# Reshaping a minibinder against a pyridoxamine 5'-phosphate oxidase domain protein

The target was a pyridoxamine 5'-phosphate oxidase N-terminal domain-containing protein from Alphaproteobacteria: MKEGTAMPLMDIPSTPLEGEALRALTLGDMATLALVLPAAGLENAASPLRKPSLSTLTADGAPATRTVILRALEREARRFSFFTDARSHKVAEIAADPRASLLFYDPACDIQARFSGKAAIHRQGPLADAAWAGAAPPSRRAYLAEAAPGALSSGPVSGLPQDVEGIIPPLERLEEGRRHFALLEFIFEEADILVLSRSGHRRARIRFSAEAAQGTWLYP

The starting design was a 68-residue minibinder: SLRFRLPNGITLEITTFPVEDQDGRISYFILILVRNENTGSAGFIVIRIWEEDGEWRVRVTIIRLPRR

The target's site included a helical face running from Leu27 to Glu43, the nearby Arg75 and Glu76, and two strands, one around Met10 and the other from Ala213 to Trp217. The binder laid its sheet across the helical face and paired its second and fifth strands with those target strands.

Every structure and binding effect here was computed, and none was measured. Each mutant carried swaps in the binder and was compared with the parent sequence, meaning the best design up to that point.

## The end of the fifth strand

Against the parent sequence, p.Leu65Lys was predicted to leave a far poorer binder. Leu65 had nestled against the target's Ile12, Ala39, Ala40 and Glu43, whereas the lysine mutant could not be placed reliably. This mostly nonpolar patch probably suited a branched hydrocarbon better than a charge, even with a glutamate nearby.

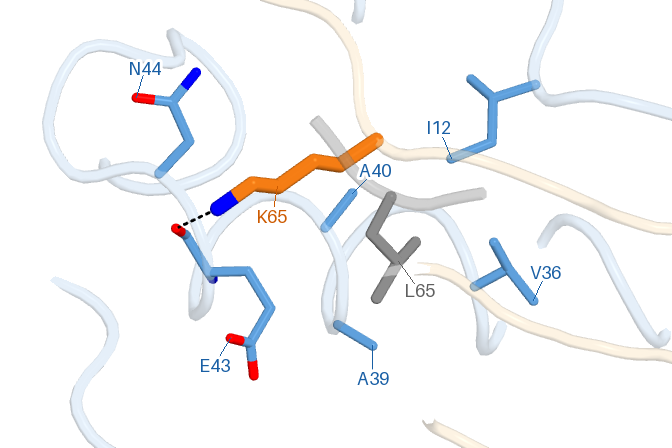
The p.Leu65Lys swap near target Ile12, Ala39, Ala40 and Glu43, with the old side chain gray, the new one orange and target residues blue. In every panel, a dashed line is a polar contact in that particular model; the text counts only contacts that most of the models share.

For p.Glu13Phe, p.Ile62Leu and p.Leu65Gln together, the call was that binding fell sharply. The binding mode became uncertain. Besides replacing Leu65, this mutant removed Glu13's salt bridge to target Arg75 and altered Ile62, which had touched target Leu9 and paired with the backbone of Met10. No single swap could be blamed.

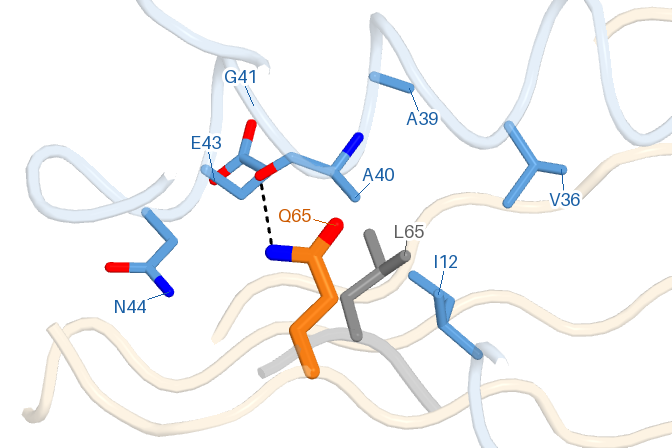
The p.Leu65Gln swap with target Ile12, Val36, Ala39, Ala40 and Glu43.

## Beside the target's C-terminal strand

The combination of p.Ser1His, p.Gln22Ala and p.Glu55Trp was expected to lower affinity greatly. No dependable complex emerged. In the parent sequence, Ser1 had touched target Glu76, Gln22 had rested on target Thr216 and hydrogen-bonded to the backbone of Trp217, and Glu55 had made no lasting contact.

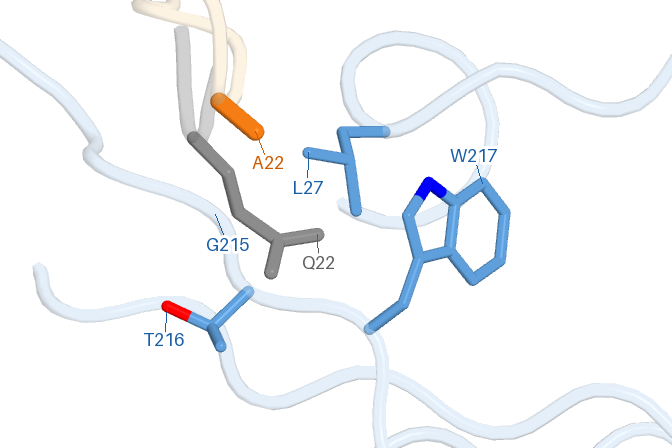
The p.Gln22Ala swap with target Leu27, Gly215, Thr216 and Trp217.

With p.Gln22Ala alone, the binder's predicted hold loosened. Alanine, short and without an amide, kept neither of glutamine's contacts, and a new hydrogen bond from binder Ser1 to target Glu76 apparently did not compensate. The drop was smaller than before, suggesting that one or both of the other swaps had added to it.

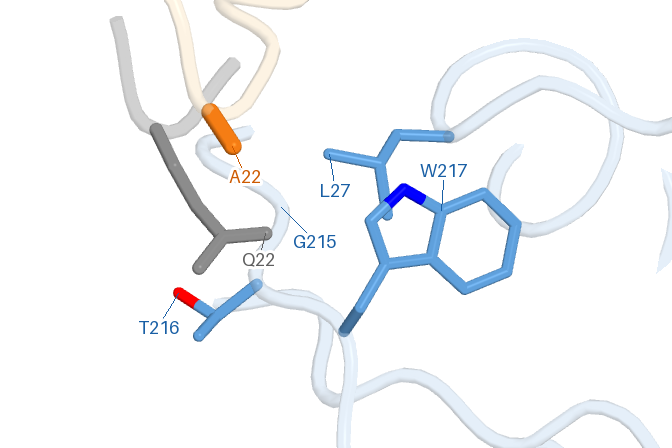
The single p.Gln22Ala swap beside target Gly215, Thr216 and Trp217.

Compared with the parent sequence, p.Glu20Ile was predicted to make a better binder. Both residues formed backbone hydrogen bonds with target Ala213 and Gly215, but isoleucine also leaned on Ala212 and Gln214. Its branched side chain favors strands and probably added nonpolar contact to an existing pairing. The swap was carried forward.

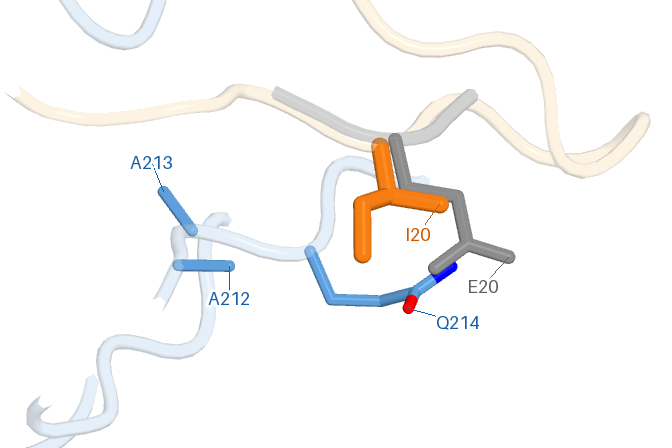
The p.Glu20Ile swap with target Ala212, Ala213 and Gln214.

## The helical face and its polar rim

The forecast for p.Glu13Asp, p.Leu31Arg and p.Leu65Gly was a steep fall in binding. The mutant had no convincing placement, so the causes could only be guessed. It shortened the acid that had paired with target Arg75, put a charge where Leu31 had met target Leu35, and removed the side chain at binder position 65.

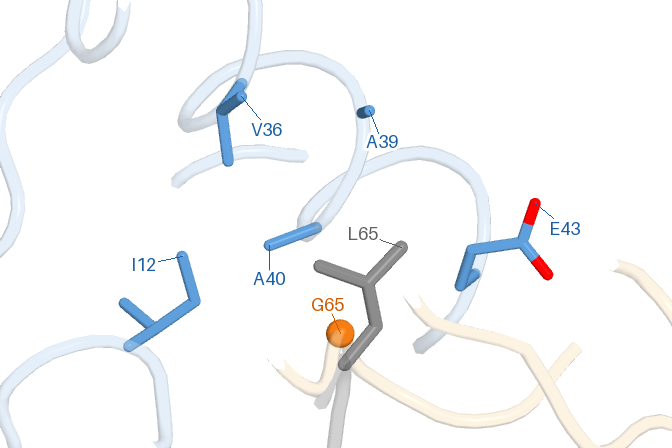
The p.Leu65Gly mutant laid onto the earlier design's pose, with target Ile12, Val36, Ala39, Ala40 and Glu43.

The swap p.Arg68Thr was expected to leave affinity about intact. Arginine had only grazed target Asn44, while threonine hydrogen-bonded to it. Elsewhere, binder Thr61 lost contact with target Met10, perhaps offsetting the gain. The parent sequence stayed.

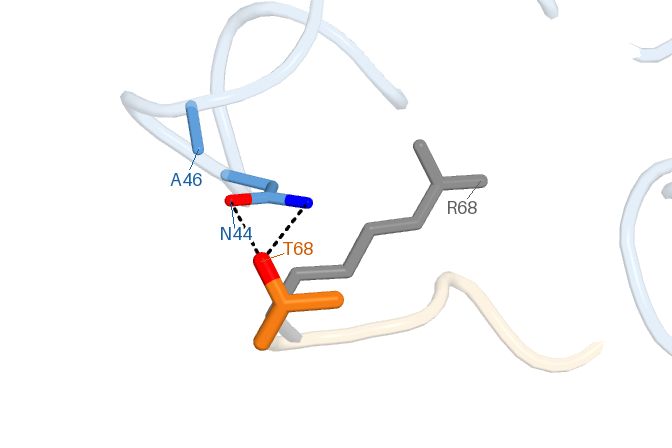
The p.Arg68Thr swap with target Asn44 and Ala46.

With p.Leu33Tyr and p.Arg67Lys, the modelled hold tightened. Leu33 had scarcely reached target Arg75, whereas tyrosine, longer and tipped with a hydroxyl, hydrogen-bonded to target Glu43. Lys67 gave up arginine's faint contacts with target Glu43 and Asn44. The new bond was a plausible explanation, though neither swap was tried alone. Both entered the parent sequence.

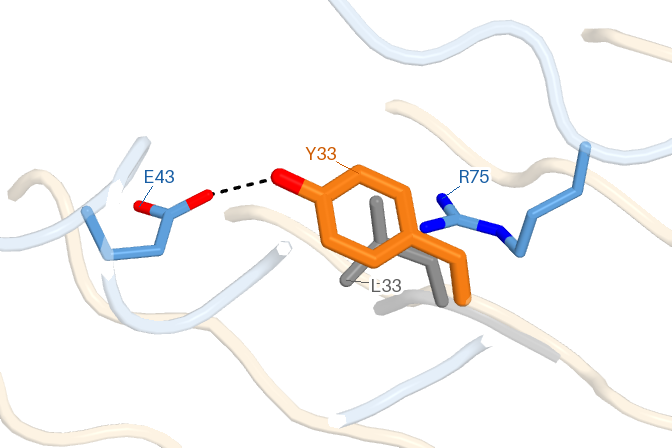
The p.Leu33Tyr swap with target Glu43 and Arg75.

## Around the target's Val36

Relative to that parent sequence, p.Phe44Tyr was predicted to give a much poorer binder. Tyrosine kept phenylalanine's contacts with target Val36, Ala39 and Arg75 and even hydrogen-bonded to Arg75, but binder Thr15 lost touch with that arginine. The extra hydroxyl may have disturbed a close fit.

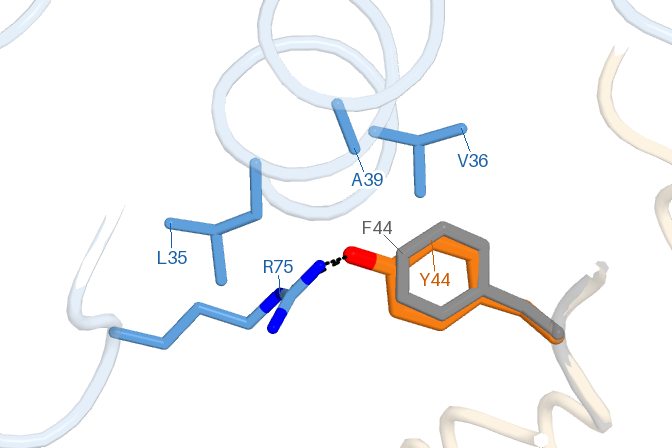
The p.Phe44Tyr swap with target Leu35, Val36, Ala39 and Arg75.

For p.Thr15His, p.Arg48Gln and p.Ile63Tyr, computed binding was far down. His15 still met target Arg75 and Glu76, and Gln48 skimmed target Thr26 as arginine had. Tyr63 kept target Ile12 but traded Val36 for Thr32, while contacts shifted at binder Ser1 and Gln22. The larger residues may have fitted badly, but their effects could not be separated.

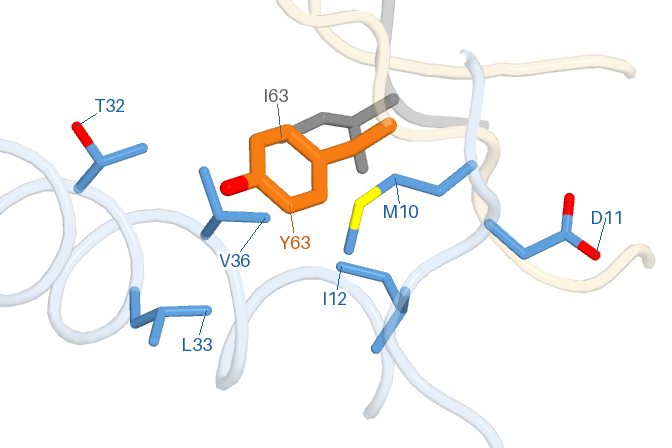
The p.Ile63Tyr swap with target Met10, Ile12, Thr32 and Val36.

On its own, p.Phe44Trp was expected to cut affinity severely. The mutant settled into no reliable position. Tryptophan's double ring was plausibly the wrong shape for the space phenylalanine had filled between target Val36, Ala39 and Arg75.

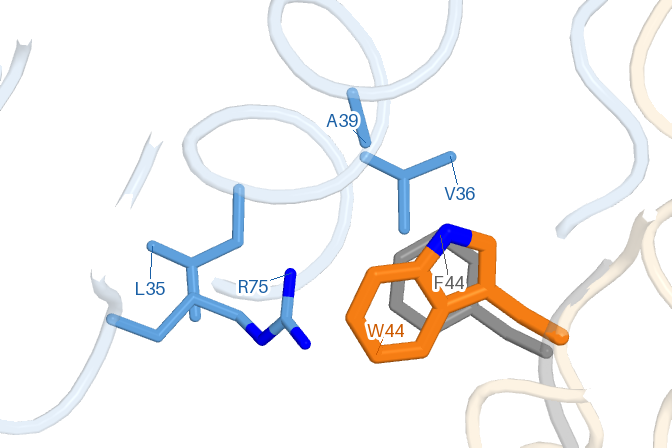
The p.Phe44Trp swap with target Leu35, Val36, Ala39 and Arg75.

## The paired strands and the core between them

With p.Pro18Ser, p.Asp23Glu and p.Glu52Arg, the predicted grip grew firmer. Serine kept the backbone hydrogen bond to target Ala213 but lost proline's contacts with Glu211 and Ala212. Binder positions 23 and 52 had no steady contact before or after. Farther off, binder Leu31 reached target Val36, and binder Arg68 hydrogen-bonded to the backbone of target Leu42 and Glu43. Removing proline may have relaxed the strand, but the local contacts did not explain the gain. All three swaps were kept.

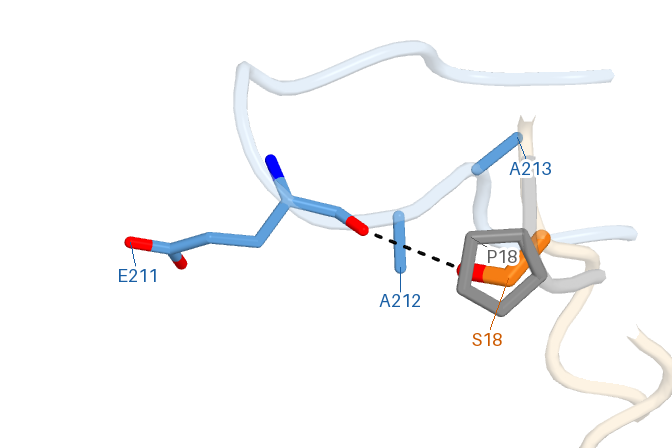
The p.Pro18Ser swap with target Glu211, Ala212 and Ala213.

Against the updated parent sequence, p.Phe44Trp with p.Arg64Lys was predicted to leave a far weaker binder. This time tryptophan touched the same target residues as phenylalanine, although binder Leu31 lost target Val36. Lys64 retained backbone pairing with target Met10 but lost arginine's salt bridge to Asp11 and its backbone bond to Ile12. Since tryptophan had already fared badly alone, lysine's share was unclear.

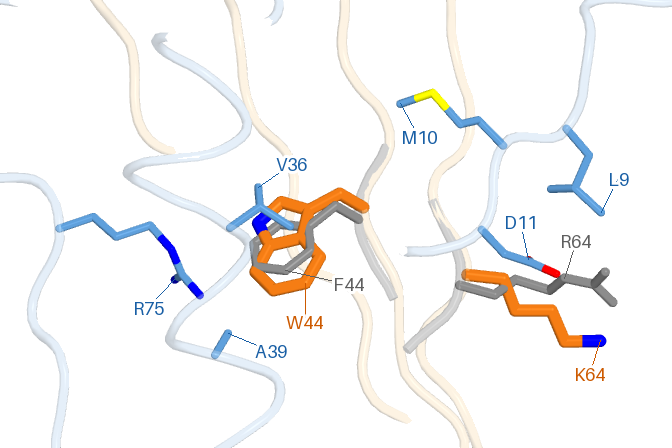
The p.Arg64Lys and p.Phe44Trp swaps with target Met10, Asp11, Val36, Ala39 and Arg75.

The call for p.Phe44Met was a large drop in binding. Methionine touched target Val36 and Arg75 but missed Ala39. Binder Leu31 also lost target Val36, and binder Arg64 lost some contact with target Asp11 and Ile12. With larger rings and a flexible chain all faring badly, this spot seemed to want phenylalanine's particular shape.

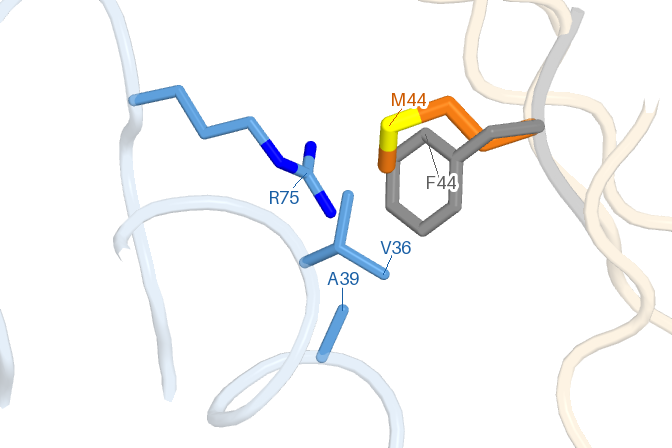
The p.Phe44Met swap with target Val36, Ala39 and Arg75.

## The loops and the second strand

The loop swap p.Asn8Gly was expected to leave affinity essentially as it was. Neither residue made steady contact with the target. Binder Arg68 lost its hydrogen bonds to the backbone of target Leu42 and Glu43, suggesting that they were dispensable. The swap was not adopted.

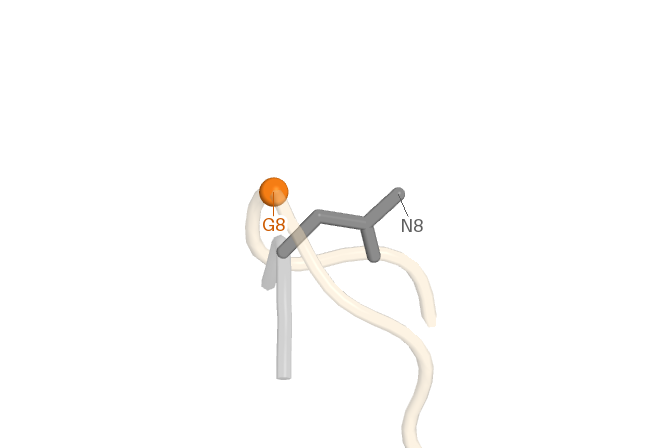
The p.Asn8Gly swap, with no target residue close enough to draw.

With p.Glu13Trp, p.Thr15Tyr and p.Arg68His, the modelled hold loosened greatly. Trp13 only brushed target Leu73 and Arg75, forfeiting the salt bridge. Tyr15 added target Leu35 to threonine's contacts, but binder Leu31 lost target Val36. His68 let go of target Leu42 and Glu43 and merely grazed Asn44. The missing charge pair and the crowding of new rings were both plausible causes.

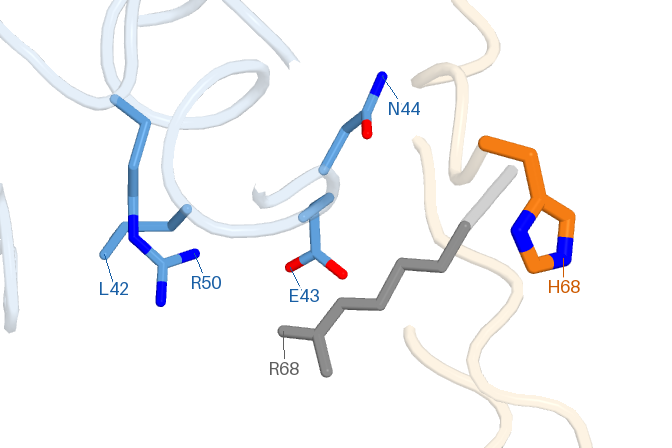
The p.Arg68His swap with target Leu42, Glu43, Asn44 and Arg50.

Set against the parent sequence, p.Glu13Leu, p.Phe17Leu and p.Gln22Leu were predicted to yield a much poorer binder. Leu13 could not form the salt bridge to target Arg75. Leu17 met target Phe208 and Ala213, where phenylalanine had met Leu35. Leu22 still touched target Thr216 but could not replace glutamine's hydrogen bond to Trp217. Binder Val19, Ile20 and Leu31 lost contacts too, so the cost was probably shared.

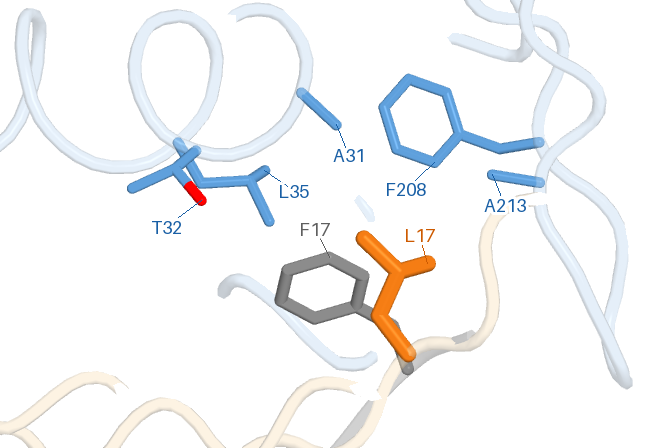
The p.Phe17Leu swap with target Ala31, Thr32, Leu35, Phe208 and Ala213.

For p.Lys67Leu, predicted binding was flat. Lysine had lightly touched target Asn44, and leucine lightly touched both Glu43 and Asn44, as might be expected of a tolerant rim position. Binder Arg64 lost its backbone bond to target Ile12 without evident cost. The parent sequence stayed.

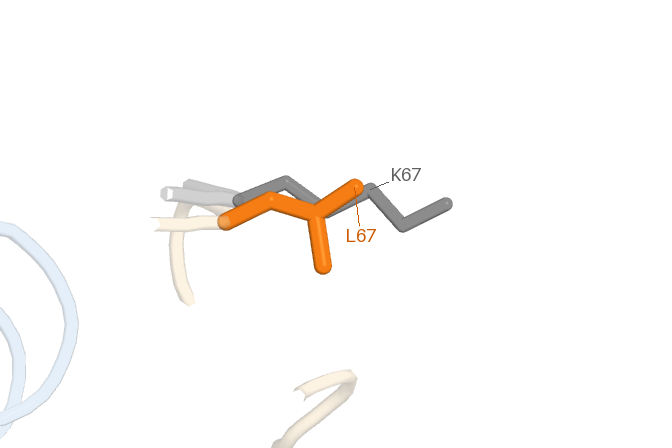
The p.Lys67Leu swap, with no target residue near enough to show.

## What this target wants

The best design carried p.Pro18Ser, p.Glu20Ile, p.Asp23Glu, p.Leu33Tyr, p.Glu52Arg and p.Arg67Lys. It was predicted to bind far better than the starting design, with a confidently modelled interface.

Its sequence was: SLRFRLPNGITLEITTFSVIDQEGRISYFILIYVRNENTGSAGFIVIRIWERDGEWRVRVTIIRLPKR

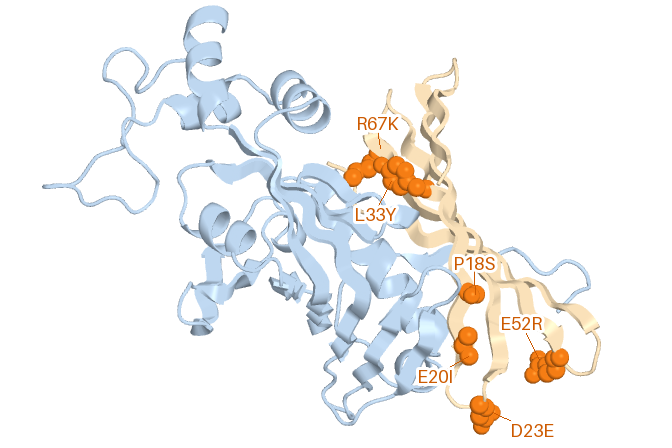
The whole final complex, with the target pale blue, the binder pale orange and side chains that differ from the start as orange spheres.

The predictions favored a binder that paired with both target strands, through Ser18 and Ile20 on one side and Ile62 and Arg64 on the other, with a branched nonpolar side chain at position 20. Between those strands, the target's helical face was covered by the binder's hydrophobic Phe17, Leu31, Phe44, Ile63 and Leu65. The evidence was clearest for phenylalanine at 44 and leucine at 65.

Around that core, the predictions favored well-placed polar groups, above all binder Gln22 reaching the backbone of target Trp217. Binder Glu13 facing target Arg75, Tyr33 facing target Glu43 and Arg64 facing target Asp11 also looked useful, though none was tested alone. Binder positions 8, 67 and 68 tolerated the single swaps tried.

The changes to avoid, by these predictions, were a larger ring or a flexible chain at binder position 44, a charge at 65 and a shortened side chain at 22. An added hydrogen bond was not enough when it came at the apparent expense of the core's fit.